A binder for this Roadblock/LAMTOR2 domain-containing protein from bacteria must recognize a surface that mixes carboxylates, exposed loop backbone and a helix bearing a tryptophan. Such groups pose a chemical problem, because a polar atom stripped of water needs a new partner, while a nonpolar face needs a close fit.

The target sequence is: MAKLDQLIREIQTELGADFLYMEVVGSDGLSIAGANLTSLDVAAVAARLTMVVKLAGKVADKLNLGEVEENLITVDKGYSLMHELGDGSYFVVLGLARDAALGVARMLMKDYSEQLWDAIPR

The starting binder is a nanobody, numbered here sequentially along its chain: EVQLVESGGGLVQAGESLRLSCAASGSNTPIKRAGWYRQPPGKQREGVAAIKSNGTTYYAESVKGRFAISKANAKNTVYLQMNSLRPEDTAVYYCKVRFDSDYYWGQGTQVTVSS

Folding the sequences together gives this model.
Amino acid sequence: MAKLDQLIREIQTELGADFLYMEVVGSDGLSIAGANLTSLDVAAVAARLTMVVKLAGKVADKLNLGEVEENLITVDKGYSLMHELGDGSYFVVLGLARDAALGVARMLMKDYSEQLWDAIPR
Amino acid sequence: EVQLVESGGGLVQAGESLRLSCAASGSNTPIKRAGWYRQPPGKQREGVAAIKSNGTTYYAESVKGRFAISKANAKNTVYLQMNSLRPEDTAVYYCKVRFDSDYYWGQGTQVTVSS
Repeated sequence: MAKLDQLIREIQTELGADFLYMEVVGSDGLSIAGANLTSLDVAAVAARLTMVVKLAGKVADKLNLGEVEENLITVDKGYSLMHELGDGSYFVVLGLARDAALGVARMLMKDYSEQLWDAIPR
Repeated sequence: EVQLVESGGGLVQAGESLRLSCAASGSNTPIKRAGWYRQPPGKQREGVAAIKSNGTTYYAESVKGRFAISKANAKNTVYLQMNSLRPEDTAVYYCKVRFDSDYYWGQGTQVTVSS
């Protein structure tokens, strides 16, 4: 838990003002750890987004498109970026400001995914 | 129904190698992602290695450089090559595989590393 919280804080620092929230979520929809600079109930949001992640996977399977690596929801107030970790038992939900540089967020997800997966308590 | 058969565990001396296998049957689709987990005596279960459909691998820091995960899609089998084993690698090792959206656990195989 402490290591996972440290990694989340590192990502928050790297994103600066672009960071809105982050959650590490099990495939059952339960939040493991996170940070939230908004008034949103991010745990409830993460539970709903678990359904999005699962449905995207089913669509990709049905259409024979291969494995989903990322989901992105773009809305007026920002982005919600979802990135699966390791064997897919967990994923990250990363909330970003509308003017955020998605390339930086994607790089951070790639660079941190192994450490995040390793740090999840089981 | 899906069945997972783990094999390759045992007792070895420090510095030796083992190769674990996890063979899946009963699925109409190939393994999408897979992982190896271990539970050391008296400790919480921890992640060891994972592999994605595209071959990208993840490792726990404690095993990086010593262990290698791979899969053979034609055999629906996942492997863990464990080199330079240490007494702290002693644990029950479990495979976990995902077909489509569902996850399945193996029953575990004991690995014991004596000094």

All structures and outcomes below are computed, and no statement about binding rests on an experiment. Each mutant is compared with the parent sequence, the best design up to that point.

In the starting model, the binder's Arg33 and Arg98 pair with the target's Glu67 and Glu84. The binder's Ala50, Tyr58 and Tyr103 lie along the target's loop from Leu85 to Ser89, with the first two also reaching Trp117 on a helix.

Isoleucine in place of the binder's Tyr58, with phenylalanine in place of Tyr103, is predicted to be strongly deleterious. In the parent, Tyr58 spans the target's Leu85, Gly86, Ser113, Glu114 and Trp117 and hydrogen-bonds to Ser113, while Tyr103 bonds to the backbone from Asp87 to Ser89. The mutant cannot be placed reliably, and the two mutations cannot be judged separately.

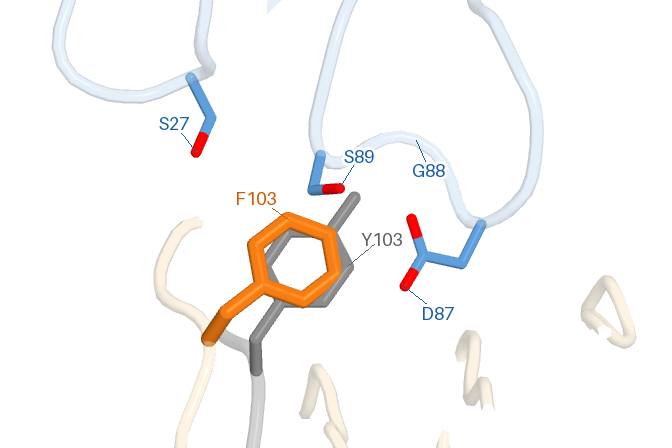
Phenylalanine in place of Tyr103, with the old side chain gray, the new one orange and the target's Ser27, Asp87, Gly88 and Ser89 blue. Each close-up shows one of several predicted models, with close polar atoms joined by dashes; the text follows the consensus of the predictions, so the two can differ.

Histidine alone in place of the binder's Tyr58 is expected to hurt badly. Again no dependable complex emerges. The smaller, more polar ring probably cannot bridge the target's loop and helix as tyrosine does.

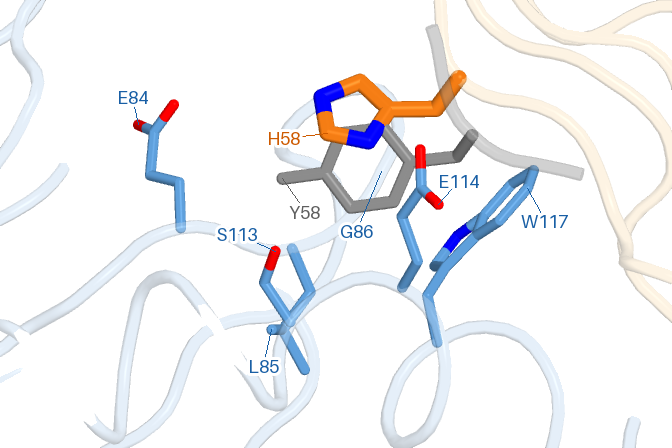
Histidine in place of Tyr58, near the target's Gly86, Ser113, Glu114 and Trp117.

Asparagine in place of the binder's Ser101, with phenylalanine in place of Tyr103, is predicted to be beneficial. Serine only grazes the target's Lys54 and Lys58, whereas asparagine rests against Lys54 and hydrogen-bonds to its backbone. Phenylalanine gives up tyrosine's hydrogen bonds but covers the target's Asp87, Gly88 and Ser89. Either mutation could supply the gain, and both enter the parent sequence.

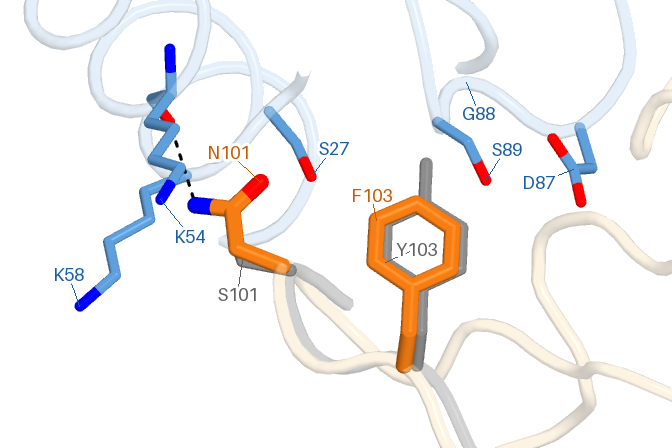
Asparagine in place of Ser101 and phenylalanine in place of Tyr103, with the target's Lys54, Lys58 and Asp87 to Ser89.

A mutant with arginine in place of the binder's Ser53 and leucine in place of Thr57 is expected to hurt severely. Ser53 sits against the target's Glu67, bonding through backbone and side chain, while Thr57 only brushes the target's Glu114. No credible arrangement survives. Arginine may be too long for serine's place despite its complementary charge, though leucine could also be responsible.

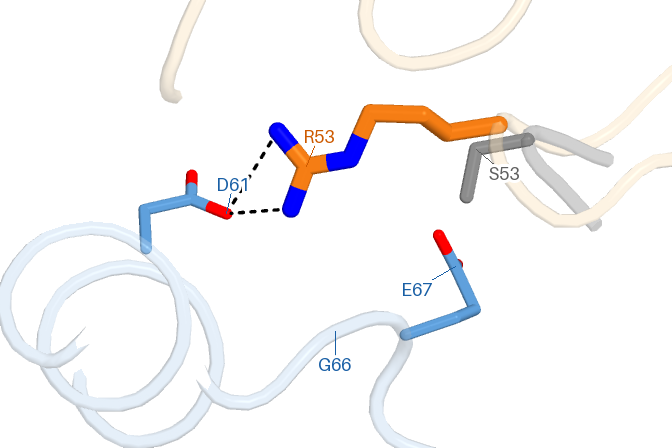
Arginine in place of Ser53, near the target's Asp61, Gly66 and Glu67.

Tryptophan in place of the binder's Phe103 is predicted to be strongly deleterious. The phenyl ring lies against the target's Asp87 to Ser89, but the mutant finds no convincing orientation, suggesting that the larger indole does not fit there.

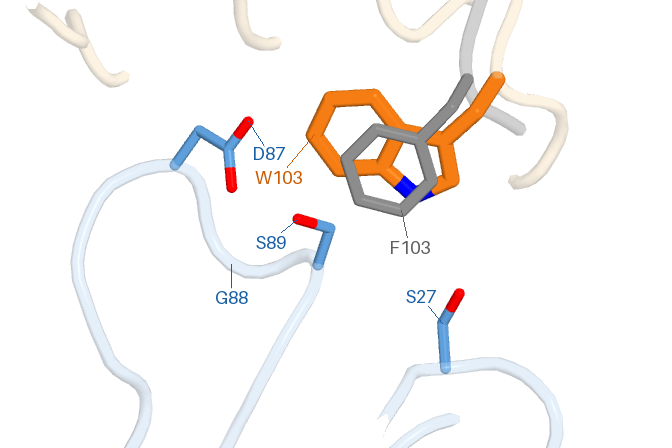
Tryptophan in place of Phe103, with the target's Ser27 and Asp87 to Ser89.

Tyrosine in place of the binder's Lys32, in CDR1, is expected to hurt. A salt bridge to the target's Asp61 gives way to a glancing contact with Glu67. The binder's Arg33, Lys52 and Asn101 also lose interactions, so the ring may unsettle the surrounding interface.

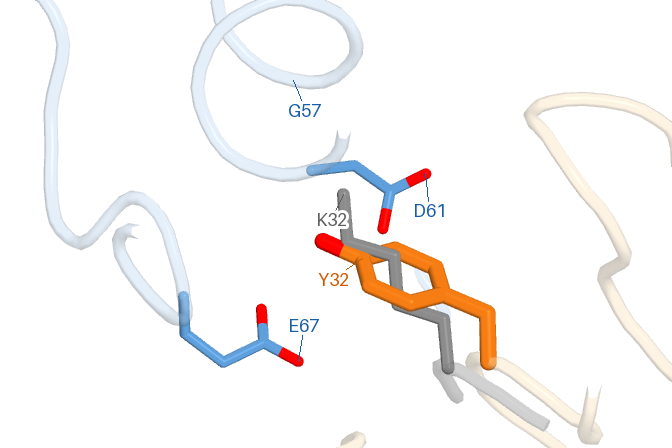
Tyrosine in place of Lys32, near the target's Gly57, Asp61 and Glu67.

For phenylalanine in place of the binder's Gly35, the prediction is strongly deleterious. Glycine lies just within reach of the target's Asp87, and the mutant yields no trustworthy complex. There is probably no room for a ring.

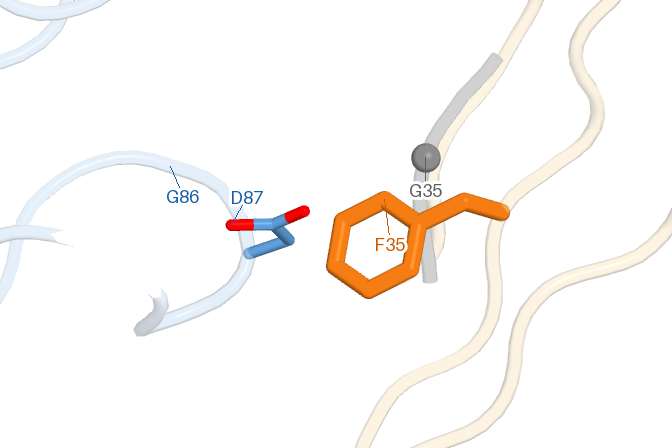
Phenylalanine in place of Gly35, beside the target's Gly86 and Asp87.

Arginine in place of the binder's Lys52, in CDR2, is predicted to be beneficial. Both residues lean on the target's Glu67, but lysine's salt bridge to Glu69 is exchanged for hydrogen bonds to the backbone of Glu84 and Gly86. A guanidinium group can donate to several carbonyls at once, which may outweigh the accompanying loss of the binder's Arg33 bond to Gly86 and Tyr58 bond to Ser113. Arg52 joins the parent sequence.

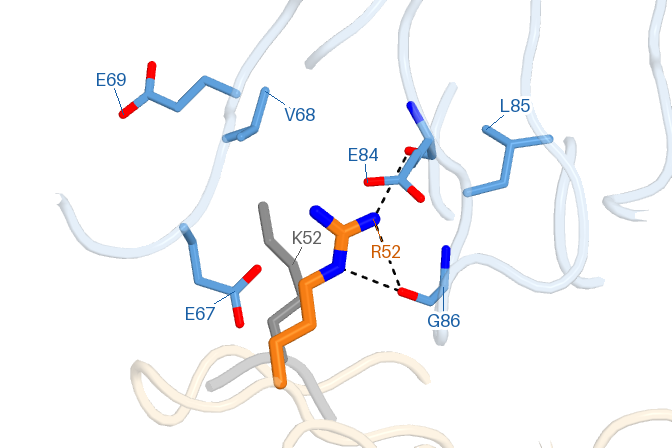
Arginine in place of Lys52, with the target's Glu67, Glu69, Glu84 and Gly86.

Valine in place of the binder's Ala50 is expected to hurt greatly. It touches the same target residues, Gly86, Asp87 and Trp117, and the binder's Lys96 gains a salt bridge to Asp87. However, the backbone of the binder's Tyr59 and Glu61 lets go of the target's Glu114 and Asp118, and Arg52 loses its bond to Glu84. The added methyl groups may wedge the surfaces apart.

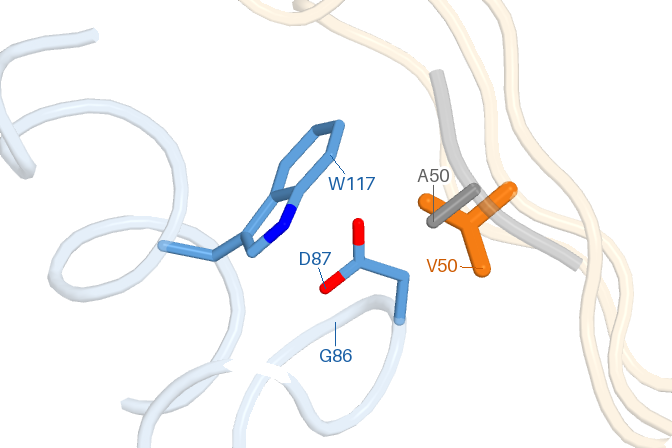
Valine in place of Ala50, with the target's Gly86, Asp87 and Trp117.

Serine in place of the binder's Asn54 is predicted to be deleterious. Asparagine nestles against the target's Glu67, which the shorter serine hardly reaches. The binder's Arg52 also trades its backbone partners for a salt bridge to Glu67, apparently without making up the loss.

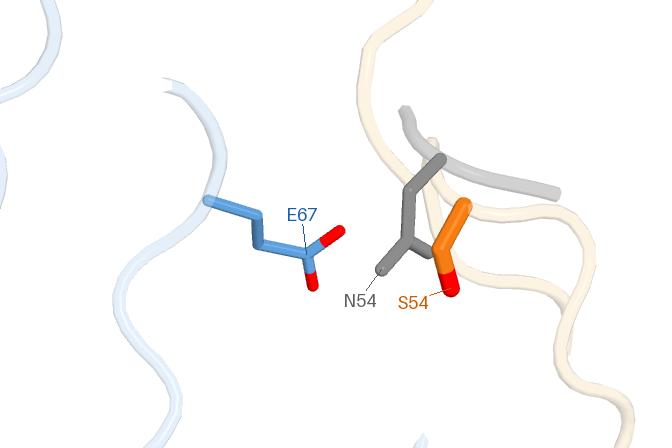
Serine in place of Asn54, beside the target's Glu67.

Leucine in place of the binder's Tyr59 is expected to hurt severely. A backbone hydrogen bond to the target's Glu114 dwindles to a faint touch. Since leucine has the same backbone groups, the tyrosine ring may serve to hold this stretch in position.

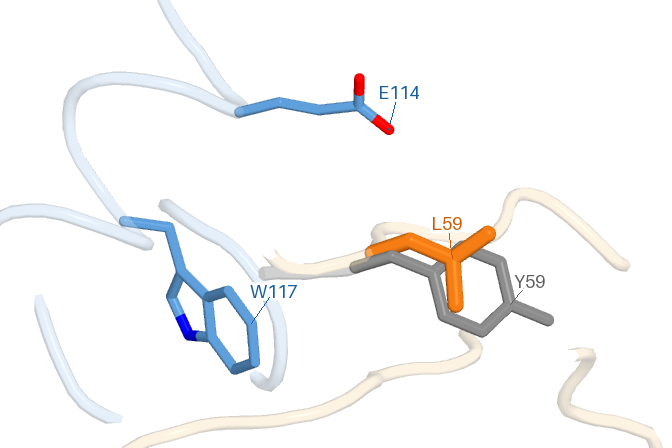
Leucine in place of Tyr59, near the target's Glu114 and Trp117.

Asparagine in place of the binder's Lys32 is predicted to be neutral, and the parent sequence stands. Like tyrosine, it forfeits the salt bridge to the target's Asp61 and only skims Glu67. Here the binder's Asp100 gains a bridge to the target's Lys58, which may compensate. Losing the Asp61 pair therefore seems insufficient to explain tyrosine's penalty.

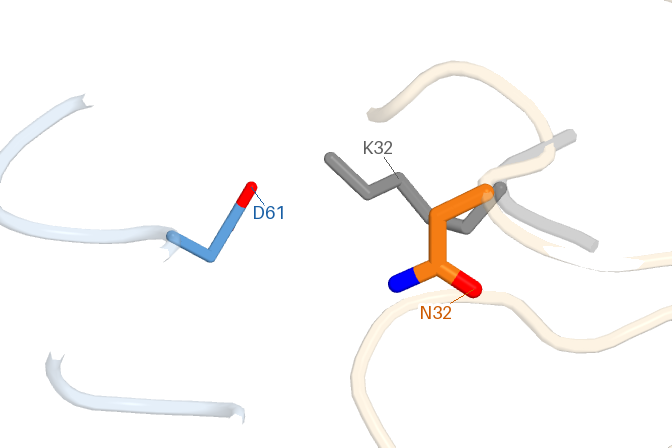
Asparagine in place of Lys32, near the target's Asp61.

Asparagine in place of the binder's Tyr58, with valine in place of Tyr59, is predicted to be strongly deleterious. The parent's tyrosines cover the target's Gly86, Glu114 and Trp117 and make a backbone bond to Glu114, whereas the mutant has no reliable placement. Both positions have already proved sensitive on their own.

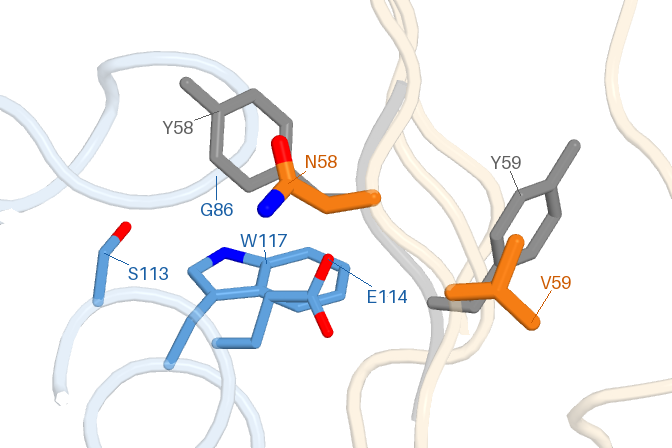
Asparagine in place of Tyr58 and valine in place of Tyr59, with the target's Gly86, Ser113, Glu114 and Trp117.

Lysine in place of the binder's Arg52, with serine in place of Thr56, is expected to hurt badly. Lysine stays against the target's Glu67 but lacks the bonds to the Glu84 and Gly86 backbone. Neither residue at position 56 makes steady contact. This agrees with the earlier preference for arginine, although an indirect effect of serine remains possible.

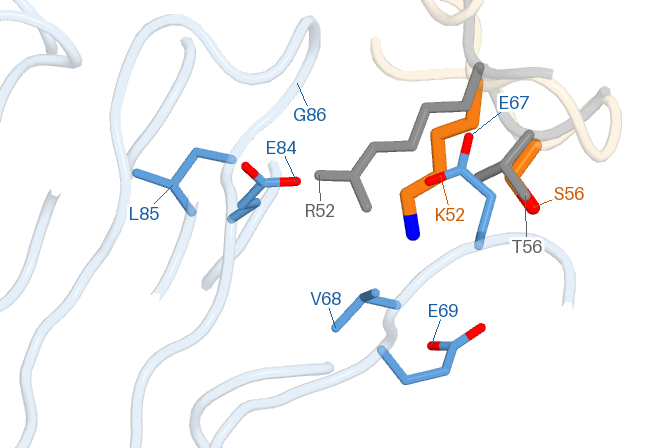
Lysine in place of Arg52 and serine in place of Thr56, with the target's Glu67, Glu84 and Gly86.

A mutant carrying tyrosine in place of the binder's Arg33 and glutamine in place of Phe103 is predicted to be strongly deleterious. Arginine's salt bridges to the target's Glu67 and Glu84 pass to the binder's Arg52, while tyrosine hydrogen-bonds to Glu84 and lies along Asp87 and Gly88. Glutamine scarcely meets the target's Ser27 and Ser89. Loss of the phenyl ring's cover is a plausible cause, but it is not tested alone.

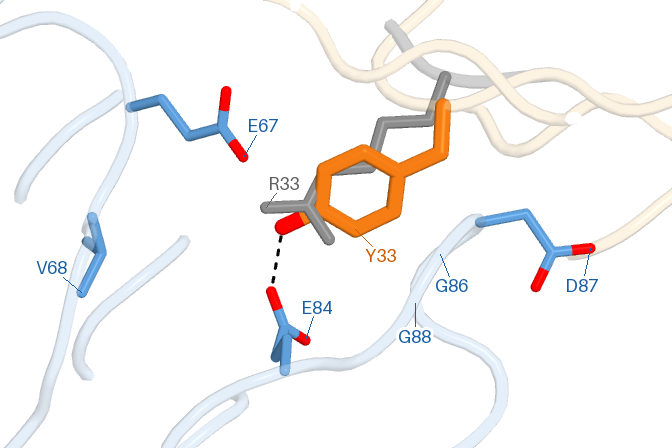
Tyrosine in place of Arg33, with the target's Glu67, Glu84, Asp87 and Gly88.

Glutamate in place of the binder's Arg33 is expected to help. It keeps contact with the target's Asp87 but brings a negative charge close to Glu67 and Glu84, so its own contacts do not explain the gain. The binder's Arg52 takes over the salt bridges to those glutamates, and its Gln44 reaches the target's Arg122. Relief of crowding among arginines is one possibility, though the same handover does not rescue the preceding mutant. Glu33 is retained in the parent sequence.

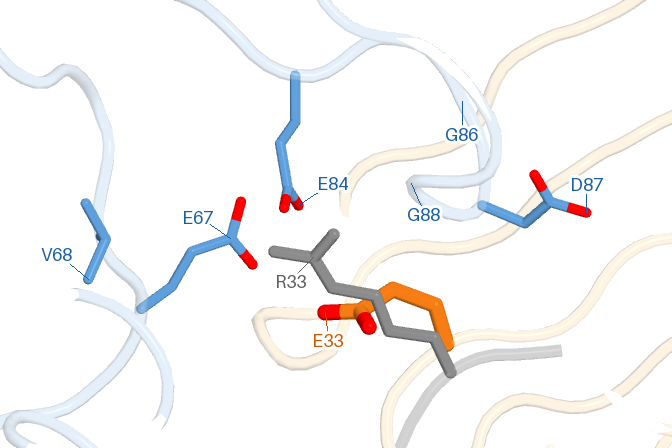
Glutamate in place of Arg33, with the target's Glu67, Glu84 and Asp87.

Phenylalanine in place of the binder's Tyr58 is predicted to be deleterious. The hydrogen bond to the target's Gly86 backbone disappears, as does contact with Leu85, Ser113 and Trp117, leaving Gly86 and Glu114. The hydroxyl appears to anchor the ring.

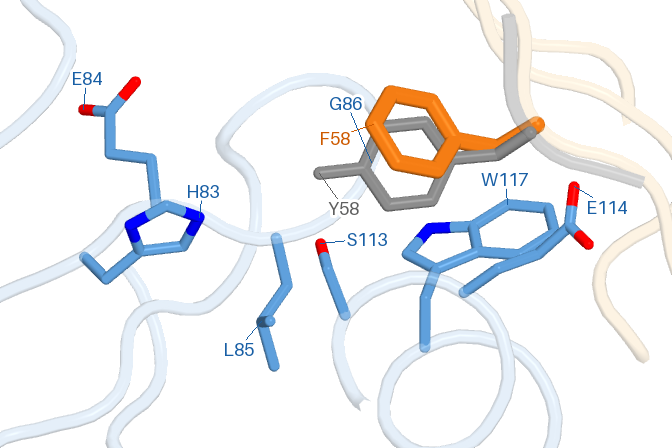
Phenylalanine in place of Tyr58, with the target's Leu85, Gly86, Ser113, Glu114 and Trp117.

Lysine in place of the binder's Arg98, in CDR3, is expected to hurt. Both form a salt bridge to the target's Glu84, so charge alone does not account for the difference. The binder's Gln44, Tyr58 and Asp100 lose interactions, hinting that arginine supports the overall fit.

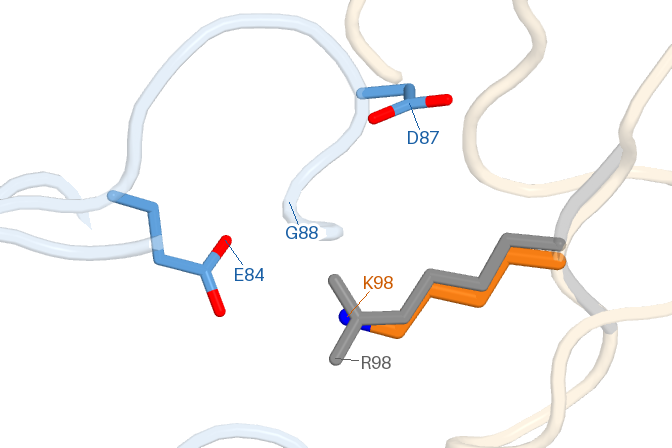
Lysine in place of Arg98, with the target's Glu84, Asp87 and Gly88.

The best design carries Glu33, Arg52, Asn101 and Phe103. It is predicted to be far better than the start, with a confidently modelled interface.

Its sequence is: EVQLVESGGGLVQAGESLRLSCAASGSNTPIKEAGWYRQPPGKQREGVAAIRSNGTTYYAESVKGRFAISKANAKNTVYLQMNSLRPEDTAVYYCKVRFDNDFYWGQGTQVTVSS

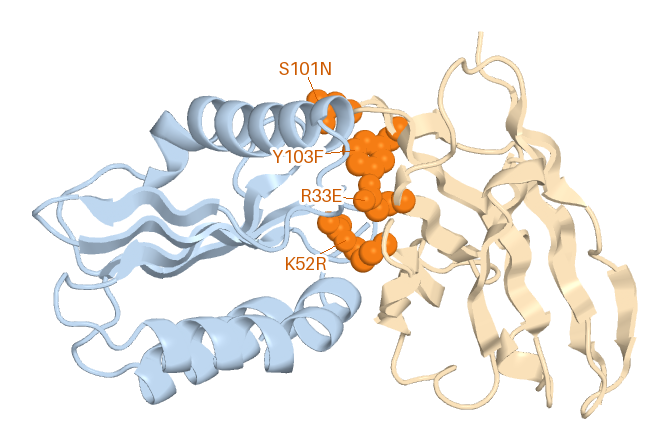
The final complex, with the target pale blue, the binder pale orange and the side chains that differ from the start as orange spheres.

The predictions favor a binder that closely follows the target's loop from Leu85 to Ser89. They call for tyrosine at binder position 58 to join that loop to the Trp117 helix, tyrosine at 59 beside it, and small residues at 35 and 50. Phenylalanine at 103 and asparagine at 101 are favored as a pair. Against the target's Glu67 and Glu84, the preference is for arginine at binder positions 52 and 98, with Ser53 and Asn54 retained and, less intuitively, glutamate at 33. Position 32 accepts lysine or asparagine. The changes to avoid are added bulk at 32, 35, 50 or 103, loss of either tyrosine, and lysine as a substitute for either arginine.